Biochemist: Our target is a PadR N-terminal domain-containing transcription regulator from the Terrabacteria group, possibly one domain of the full protein: MVDREFFLGFIRIHILYHAQNEPIFGAEIARELGRHCYTITAGTLYPLLHRLQAEGYLESFPRVEQGKQRKYYRTTLKGSEMLNECRKQIRELVDEVLG

The starting design is an 83-residue minibinder: SMEEMLEELKQTLKYLKKYASQMDEDQFEDVVKDIKGKLGKLVDEMKKNGVSDKEIEKVVKDAKKAIEEAYKIFKKAKKEEKQ

The two are predicted to dock like this:
Amino acid sequence: MVDREFFLGFIRIHILYHAQNEPIFGAEIARELGRHCYTITAGTLYPLLHRLQAEGYLESFPRVEQGKQRKYYRTTLKGSEMLNECRKQIRELVDEVLG
Amino acid sequence: SMEEMLEELKQTLKYLKKYASQMDEDQFEDVVKDIKGKLGKLVDEMKKNGVSDKEIEKVVKDAKKAIEEAYKIFKKAKKEEKQ
Repeated sequence: MVDREFFLGFIRIHILYHAQNEPIFGAEIARELGRHCYTITAGTLYPLLHRLQAEGYLESFPRVEQGKQRKYYRTTLKGSEMLNECRKQIRELVDEVLG
Repeated sequence: SMEEMLEELKQTLKYLKKYASQMDEDQFEDVVKDIKGKLGKLVDEMKKNGVSDKEIEKVVKDAKKAIEEAYKIFKKAKKEEKQ
């Protein structure tokens, strides 16, 4: 059973990765996380997206689709730089923990 | 635990009310659905633990009232953003 702080750390990395190339919206993020066995509620996801925006790692903008406004998220340059630092740490962890 | 479930419900309701004016329709609906799911699980747990019907009714009433208030805030904000 993964503790909440570890769980949220992995989810933050997944969000930055998936939002890096193409903008995505909240339901898409939830689906993608679920494909990697991260079940996340809206009450956890949306405050997390808000914090990532406040930290400068994510930005959002509206798009109109089928007559309805939808908020899309994209990883910023700062977010991509942080993701690169995380990649270095992930590689180190794989070598040490998984061996 | 019931205490953790109640705290999660309260925090999600607080988030909904605080940010309702900035949500898009999908986001608002998702958070409300999450709140309703959390409320249902909490009520089930309260019944299992012998909590009085009166106390359960108060929790449900308070949650529904908070959702209604957030919805008014949301609708007002969307009206002001008209296309």

Where do they meet?

Structural biologist: The target offers a helix bearing Ala42, Gly43, Tyr46, Pro47 and His50, the loop residue Thr41 just before it, and strands bearing Lys68, Arg70, Lys71 and Tyr73. The binder's first two helices and their connecting loop lie against this surface. All structures and effects on binding here are computed, not measured, and reflect how a prediction model judges the interface.

Biochemist: What does Val31Leu do, in the binder's second helix?

Structural biologist: Predicted affinity rises. Valine rests against the target's Tyr46, while leucine also reaches Ala42, so the longer hydrophobic side chain probably fills the space better. The binder's Tyr15 also picks up the target's His50, and its Asp34 picks up Ala42. This becomes the parent sequence, against which the next variant is compared.

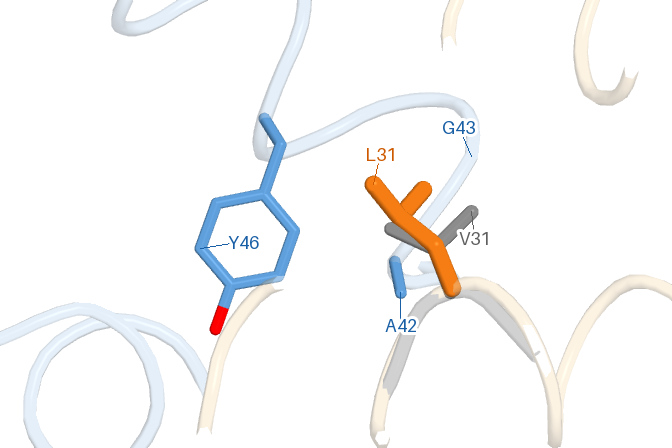
Val31Leu beside the target's Ala42, Gly43 and Tyr46, with the old side chain gray, the new one orange and target residues blue. Here and below, any dashes link polar atoms that lie close in one sampled model; some don't hold up in repeat predictions, and the text doesn't count them.

Biochemist: And Asp34Tyr + Glu81Leu?

Structural biologist: That pair is expected to hurt. Asp34, in the second helix, hydrogen bonds to the backbone of the target's Gly43. Tyrosine lies against Thr41 and Gly43 without making that bond. In the third helix, Glu81 only grazes the target's Gln69, and leucine finds no lasting contact. I suspect the lost bond, though this variant cannot separate the two mutations.

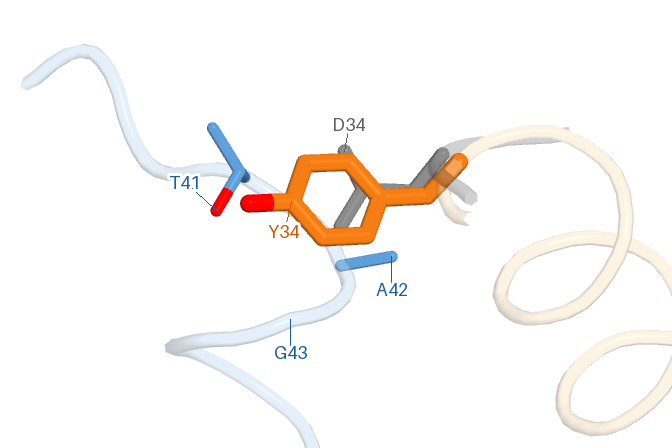
Asp34Tyr with the target's Thr41, Ala42 and Gly43.

Biochemist: What about Asp24Pro + Gln27His, in and just after the connecting loop?

Structural biologist: Predicted affinity holds about level. Proline touches the target's Lys71 but gives up aspartate's hydrogen bond to that backbone and its contact with Arg70. The binder's Gln22 loses its bond to Lys71 too, and Asp34 slips off Ala42. Histidine, meanwhile, keeps the target's Tyr46 and adds Lys71 and Tyr73. Gains and losses may cancel, and neither mutation is kept.

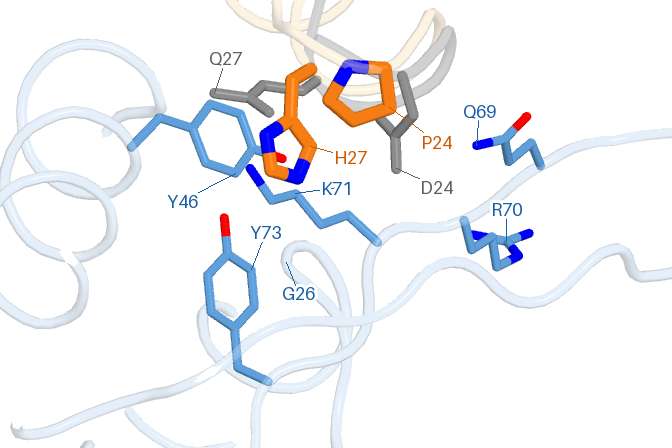
Asp24Pro + Gln27His near the target's Tyr46, Arg70, Lys71 and Tyr73.

Biochemist: How does Asp34Ile fare?

Structural biologist: The modelled interface deteriorates sharply. The variant has no reliable placement on the target, so I cannot describe new contacts. Isoleucine cannot accept the hydrogen bond that aspartate takes from the target's Gly43 backbone, which is a plausible cause.

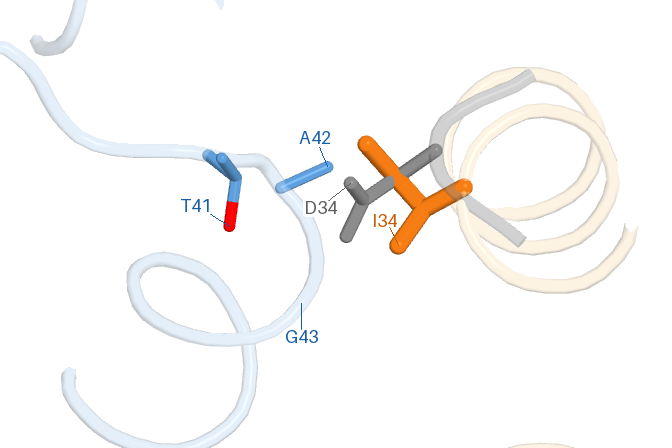
Asp34Ile alongside the target's Thr41, Ala42 and Gly43.

Biochemist: And Lys78Gln, in the third helix?

Structural biologist: It makes no appreciable difference to the prediction. Neither side chain stays in contact with the target, so removing this charge seems to matter little. The parent sequence keeps lysine.

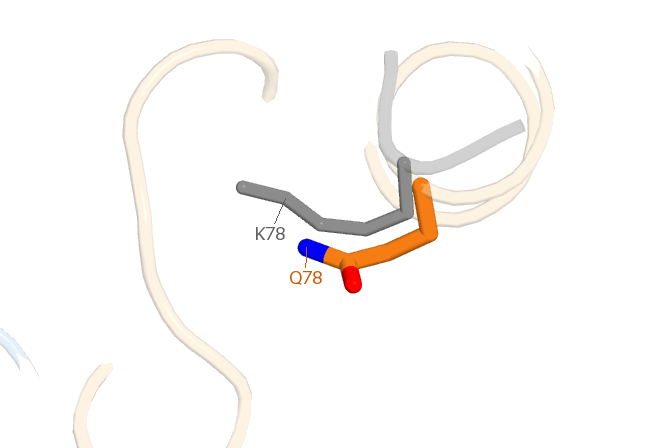
Lys78Gln, with no target residue close enough to draw.

Biochemist: What happens with Tyr15Trp + Asp26Tyr?

Structural biologist: The modelled interface improves, and both mutations enter the parent sequence. In the first helix, tryptophan covers the target's Tyr46, Pro47 and His50 as tyrosine does, though without tyrosine's hydrogen bond to the Tyr46 backbone. In the second helix, Tyr26 trades aspartate's salt bridge with Arg70 for packing against the target's Lys68 and Arg70, whose long side chains can suit an aromatic face. The binder's Gln27 also gains contact with Lys71 and a hydrogen bond to Tyr73, while Leu31 loses Tyr46. I cannot credit either mutation alone.

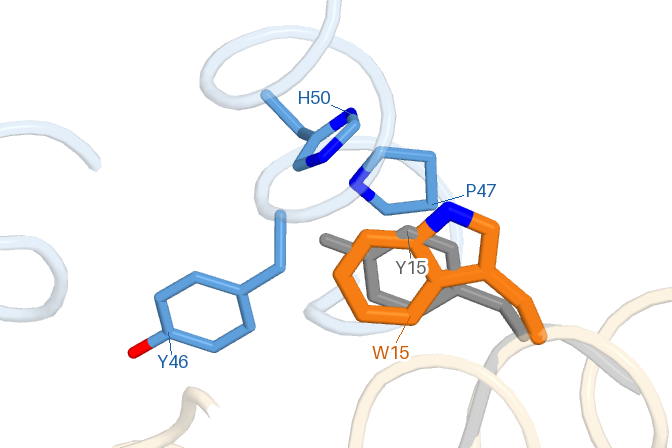
Tyr15Trp against the target's Tyr46, Pro47 and His50.

Biochemist: What comes of Leu31Glu + Lys38Arg, both in the second helix?

Structural biologist: Predicted affinity falls steeply, and no dependable arrangement of the complex emerges. In the parent sequence, Leu31 rests on the target's Ala42 and Lys38 hydrogen bonds to Thr41. Putting a carboxylate against an alanine methyl group looks costly, but the arginine may contribute as well.

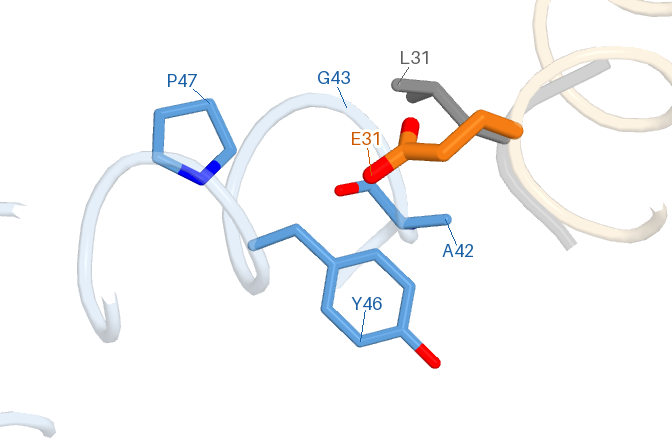
Leu31Glu laid onto the earlier design's pose, near the target's Ala42, Gly43, Tyr46 and Pro47.

Biochemist: How about Tyr26Leu?

Structural biologist: This mutation is expected to hurt. Leucine keeps the target's Arg70 and touches its Phe25, but loses Lys68. Hydrophobicity alone therefore seems insufficient. Tyrosine's broad ring may be better at spanning the two basic side chains, and it can also interact favorably with their positive charges.

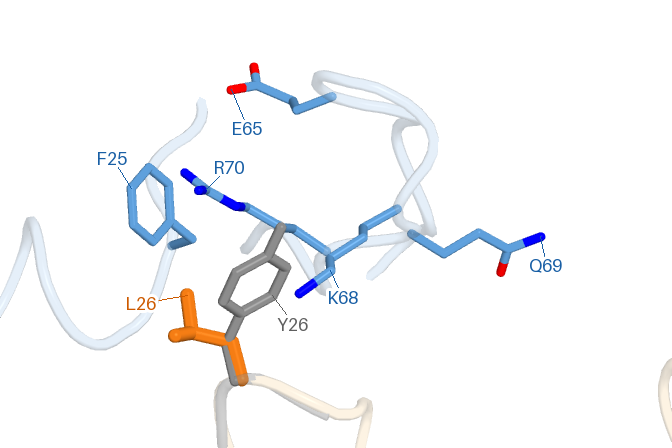
Tyr26Leu among the target's Phe25, Lys68 and Arg70.

Biochemist: What does Asp34Ile do now that the parent sequence carries Trp15 and Tyr26?

Structural biologist: Again, the modelled interface deteriorates badly. This time there is a pose to inspect. Isoleucine sits against the target's Thr41 and Ala42, and the binder's Asp24 gains contact with Lys71, but the Gly43 hydrogen bond is gone. Backbone NH groups at the start of a helix lack partners within that helix, so covering one with hydrocarbon is probably expensive.

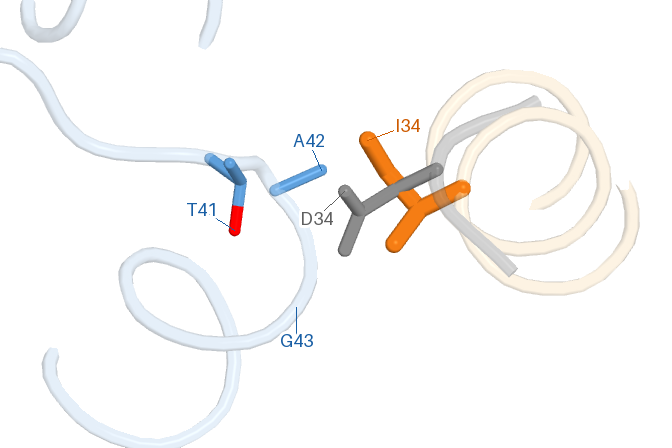
Asp34Ile next to the target's Thr41, Ala42 and Gly43.

Biochemist: And Tyr26Arg + Asp30Lys?

Structural biologist: Predicted affinity drops a long way, and the binder's position becomes uncertain. The mutations remove the ring lying on the target's Lys68 and Arg70, along with the aspartate that touches and hydrogen bonds to Tyr46. They also bring positive charge toward an already basic patch. Repulsion and lost contacts are both plausible, and I cannot divide the blame.

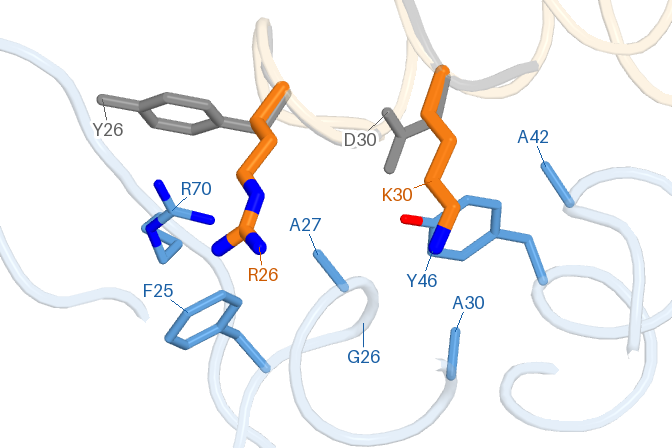
Tyr26Arg + Asp30Lys laid onto the earlier design's pose, near the target's Phe25, Ala42, Tyr46 and Arg70.

Biochemist: What about Asp34Glu?

Structural biologist: The modelled interface deteriorates, though less than with isoleucine. The contacts don't explain it: glutamate hydrogen bonds to the backbones of the target's Ala42 and Gly43 and touches Thr41, while the binder's Asp24 gains Lys71. Perhaps the longer, more flexible side chain pays more to hold its position.

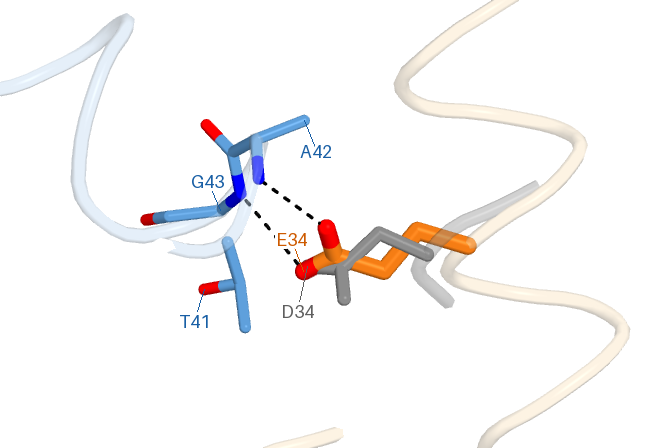
Asp34Glu by the target's Thr41, Ala42 and Gly43.

Biochemist: And Asp34Leu?

Structural biologist: It is expected to hurt a great deal. Leucine meets the target's Thr41 and Ala42, and the binder's Leu31 regains Tyr46, but the bond to Gly43 disappears. Leucine resembles aspartate in shape and favors helices, so the likely problem, as with isoleucine, is the missing hydrogen bond acceptor.

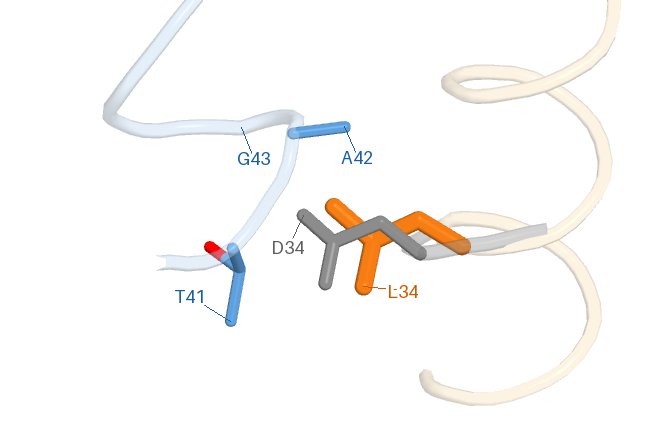
Asp34Leu facing the target's Thr41, Ala42 and Gly43.

Biochemist: What is the effect of Lys38Ser?

Structural biologist: Predicted affinity falls. Lysine reaches from the second helix to hydrogen bond with the target's Thr41, whereas serine makes no consistent contact. Serine can form hydrogen bonds too, but it is probably too short to bridge this gap.

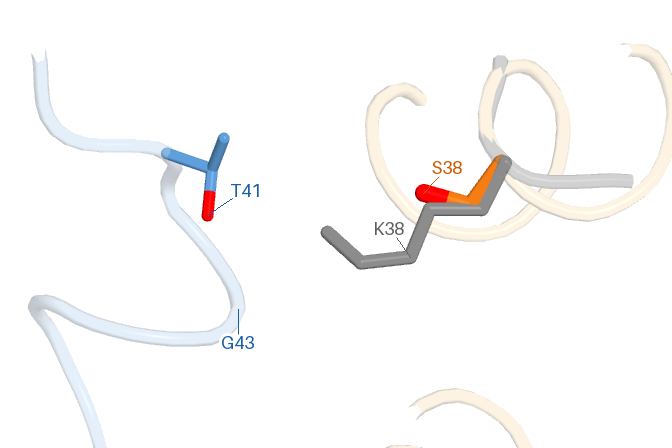
Lys38Ser with the target's Thr41 and Gly43.

Biochemist: How does Trp15Phe turn out?

Structural biologist: It is expected to help, and it joins the parent sequence. Phenylalanine keeps the contacts with the target's Tyr46, Pro47 and His50, and the binder's Leu31 returns to Tyr46. My inference is that the smaller ring covers the same patch while leaving room for the second helix to settle beside it.

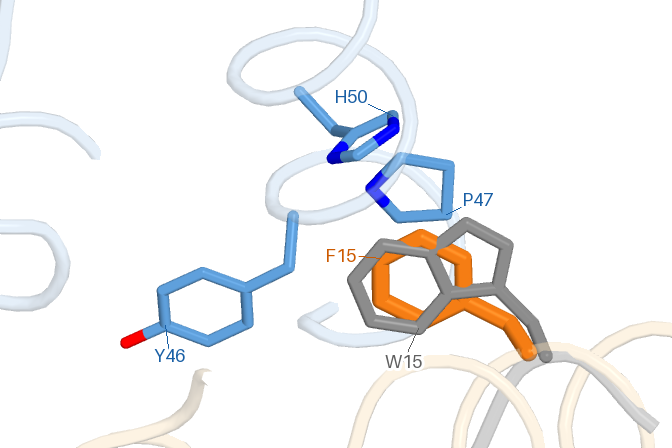
Trp15Phe against the target's Tyr46, Pro47 and His50.

Biochemist: And Thr12Val, also in the first helix?

Structural biologist: The modelled interface is about as good as before. Threonine just brushes the target's Gly43, and the similarly sized valine sits more firmly against it. The bond from the binder's Lys38 to Thr41, not evident in the current parent sequence, also reappears. Neither brings a clear benefit, so threonine stays.

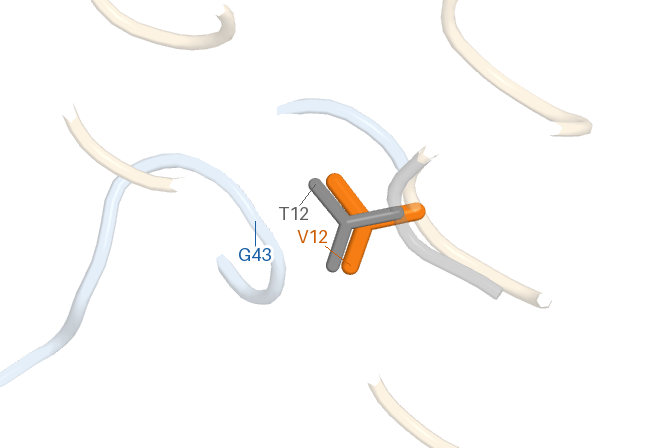
Thr12Val beside the target's Gly43.

Biochemist: What does Phe15Met do?

Structural biologist: Predicted affinity falls sharply. Methionine keeps only the target's Pro47, losing Tyr46 and His50, and the binder's Leu31 comes off Tyr46 as well. New contacts from the binder's Tyr19 to Pro47 and from Gln22 to His50 do not compensate. This patch of rings seems to need a flat aromatic partner, which a flexible chain imitates poorly.

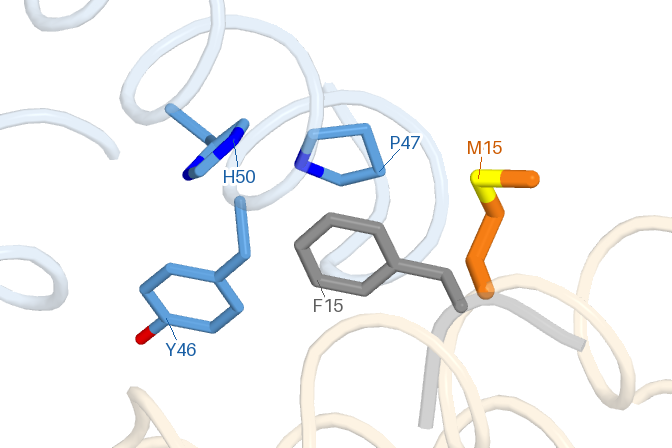
Phe15Met near the target's Tyr46, Pro47 and His50.

Biochemist: And Tyr71Leu, in the binder's third helix?

Structural biologist: Predicted affinity is essentially unchanged. Neither residue engages the target in a sustained way, which probably explains the indifference. The mutation is not carried forward.

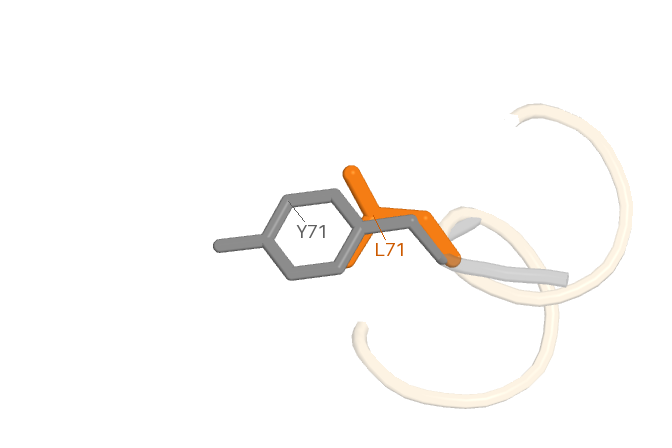
Tyr71Leu, with no target residue near enough to show.

Biochemist: What about Thr12Val + Tyr19Arg?

Structural biologist: The prediction stays about the same, and so the parent sequence stands. Valine again meets the target's Gly43, and the bond from Lys38 to Thr41 returns. Further along the first helix, arginine both touches and hydrogen bonds to the target's His50, just as tyrosine does. Since Thr12Val alone is neutral, arginine looks like a workable substitute.

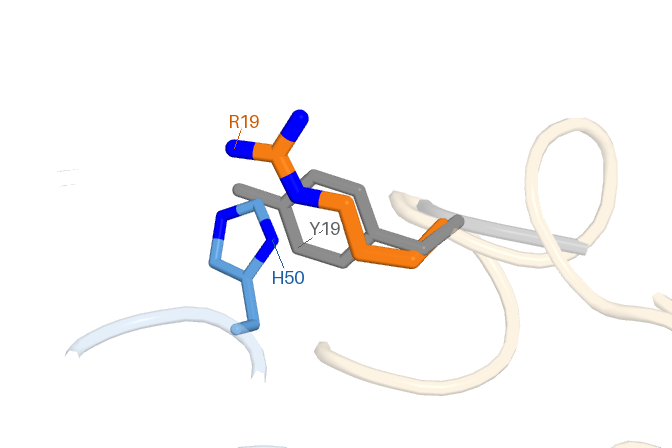
Tyr19Arg alongside the target's His50.

Biochemist: And Leu31Gln?

Structural biologist: The modelled interface deteriorates severely. Glutamine still touches the target's Tyr46 but loses Ala42. Valine also misses Ala42, so polarity is probably part of the cost, with an amide sitting on a nonpolar patch. That reading also fits the variant carrying Leu31Glu.

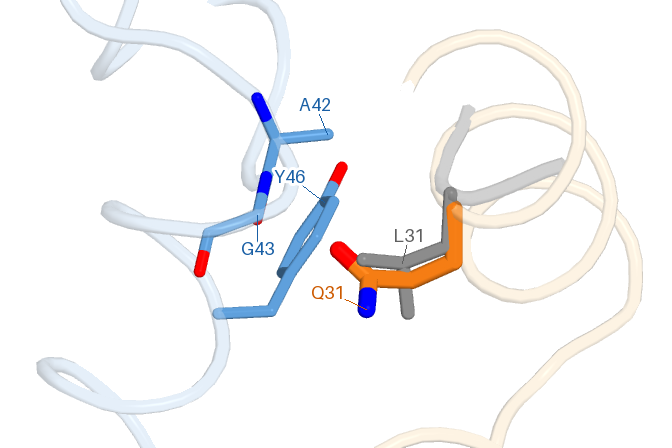
Leu31Gln with the target's Ala42, Gly43 and Tyr46.

Biochemist: Which design comes out best overall?

Structural biologist: The one carrying Tyr15Phe + Asp26Tyr + Val31Leu relative to the start. Its interface is confidently modelled, and its predicted affinity is far higher than the starting design's.

Its sequence is: SMEEMLEELKQTLKFLKKYASQMDEYQFEDLVKDIKGKLGKLVDEMKKNGVSDKEIEKVVKDAKKAIEEAYKIFKKAKKEEKQ

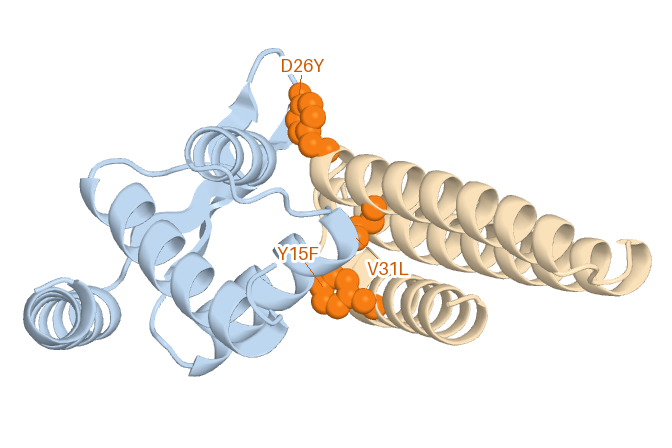
The final complex, with the target pale blue, the binder pale orange and side chains that differ from the start as orange spheres.

Biochemist: So what does this target want from a binder?

Structural biologist: The predictions favor a nonpolar center with well-placed polar groups around it. Binder position 15 needs an aromatic ring over the target's Tyr46, Pro47 and His50, with phenylalanine ahead of tryptophan and far ahead of methionine. Position 31 prefers leucine, reaching both Ala42 and Tyr46. Position 34 wants aspartate, a short acceptor for the Gly43 backbone, and even glutamate falls short. At position 26, tyrosine across Lys68 and Arg70 does better than leucine.

Around these, lysine is favored over serine at position 38, although its bond to Thr41 comes and goes, and either tyrosine or arginine at 19 serves His50. In the final model, the binder's Asp30 hydrogen bonds to Tyr46, Gln27 to Tyr73, and Gln22 and Asp24 to Lys71, while Glu25 forms a salt bridge with Lys68. None of those five is tested alone.

The predictions argue against polar side chains at 31, hydrophobic ones at 34, losing the ring at 15, and placing positive charges at 26 and 30 together. They show nothing gained from the mutations tried in the third helix, which makes little contact with the target.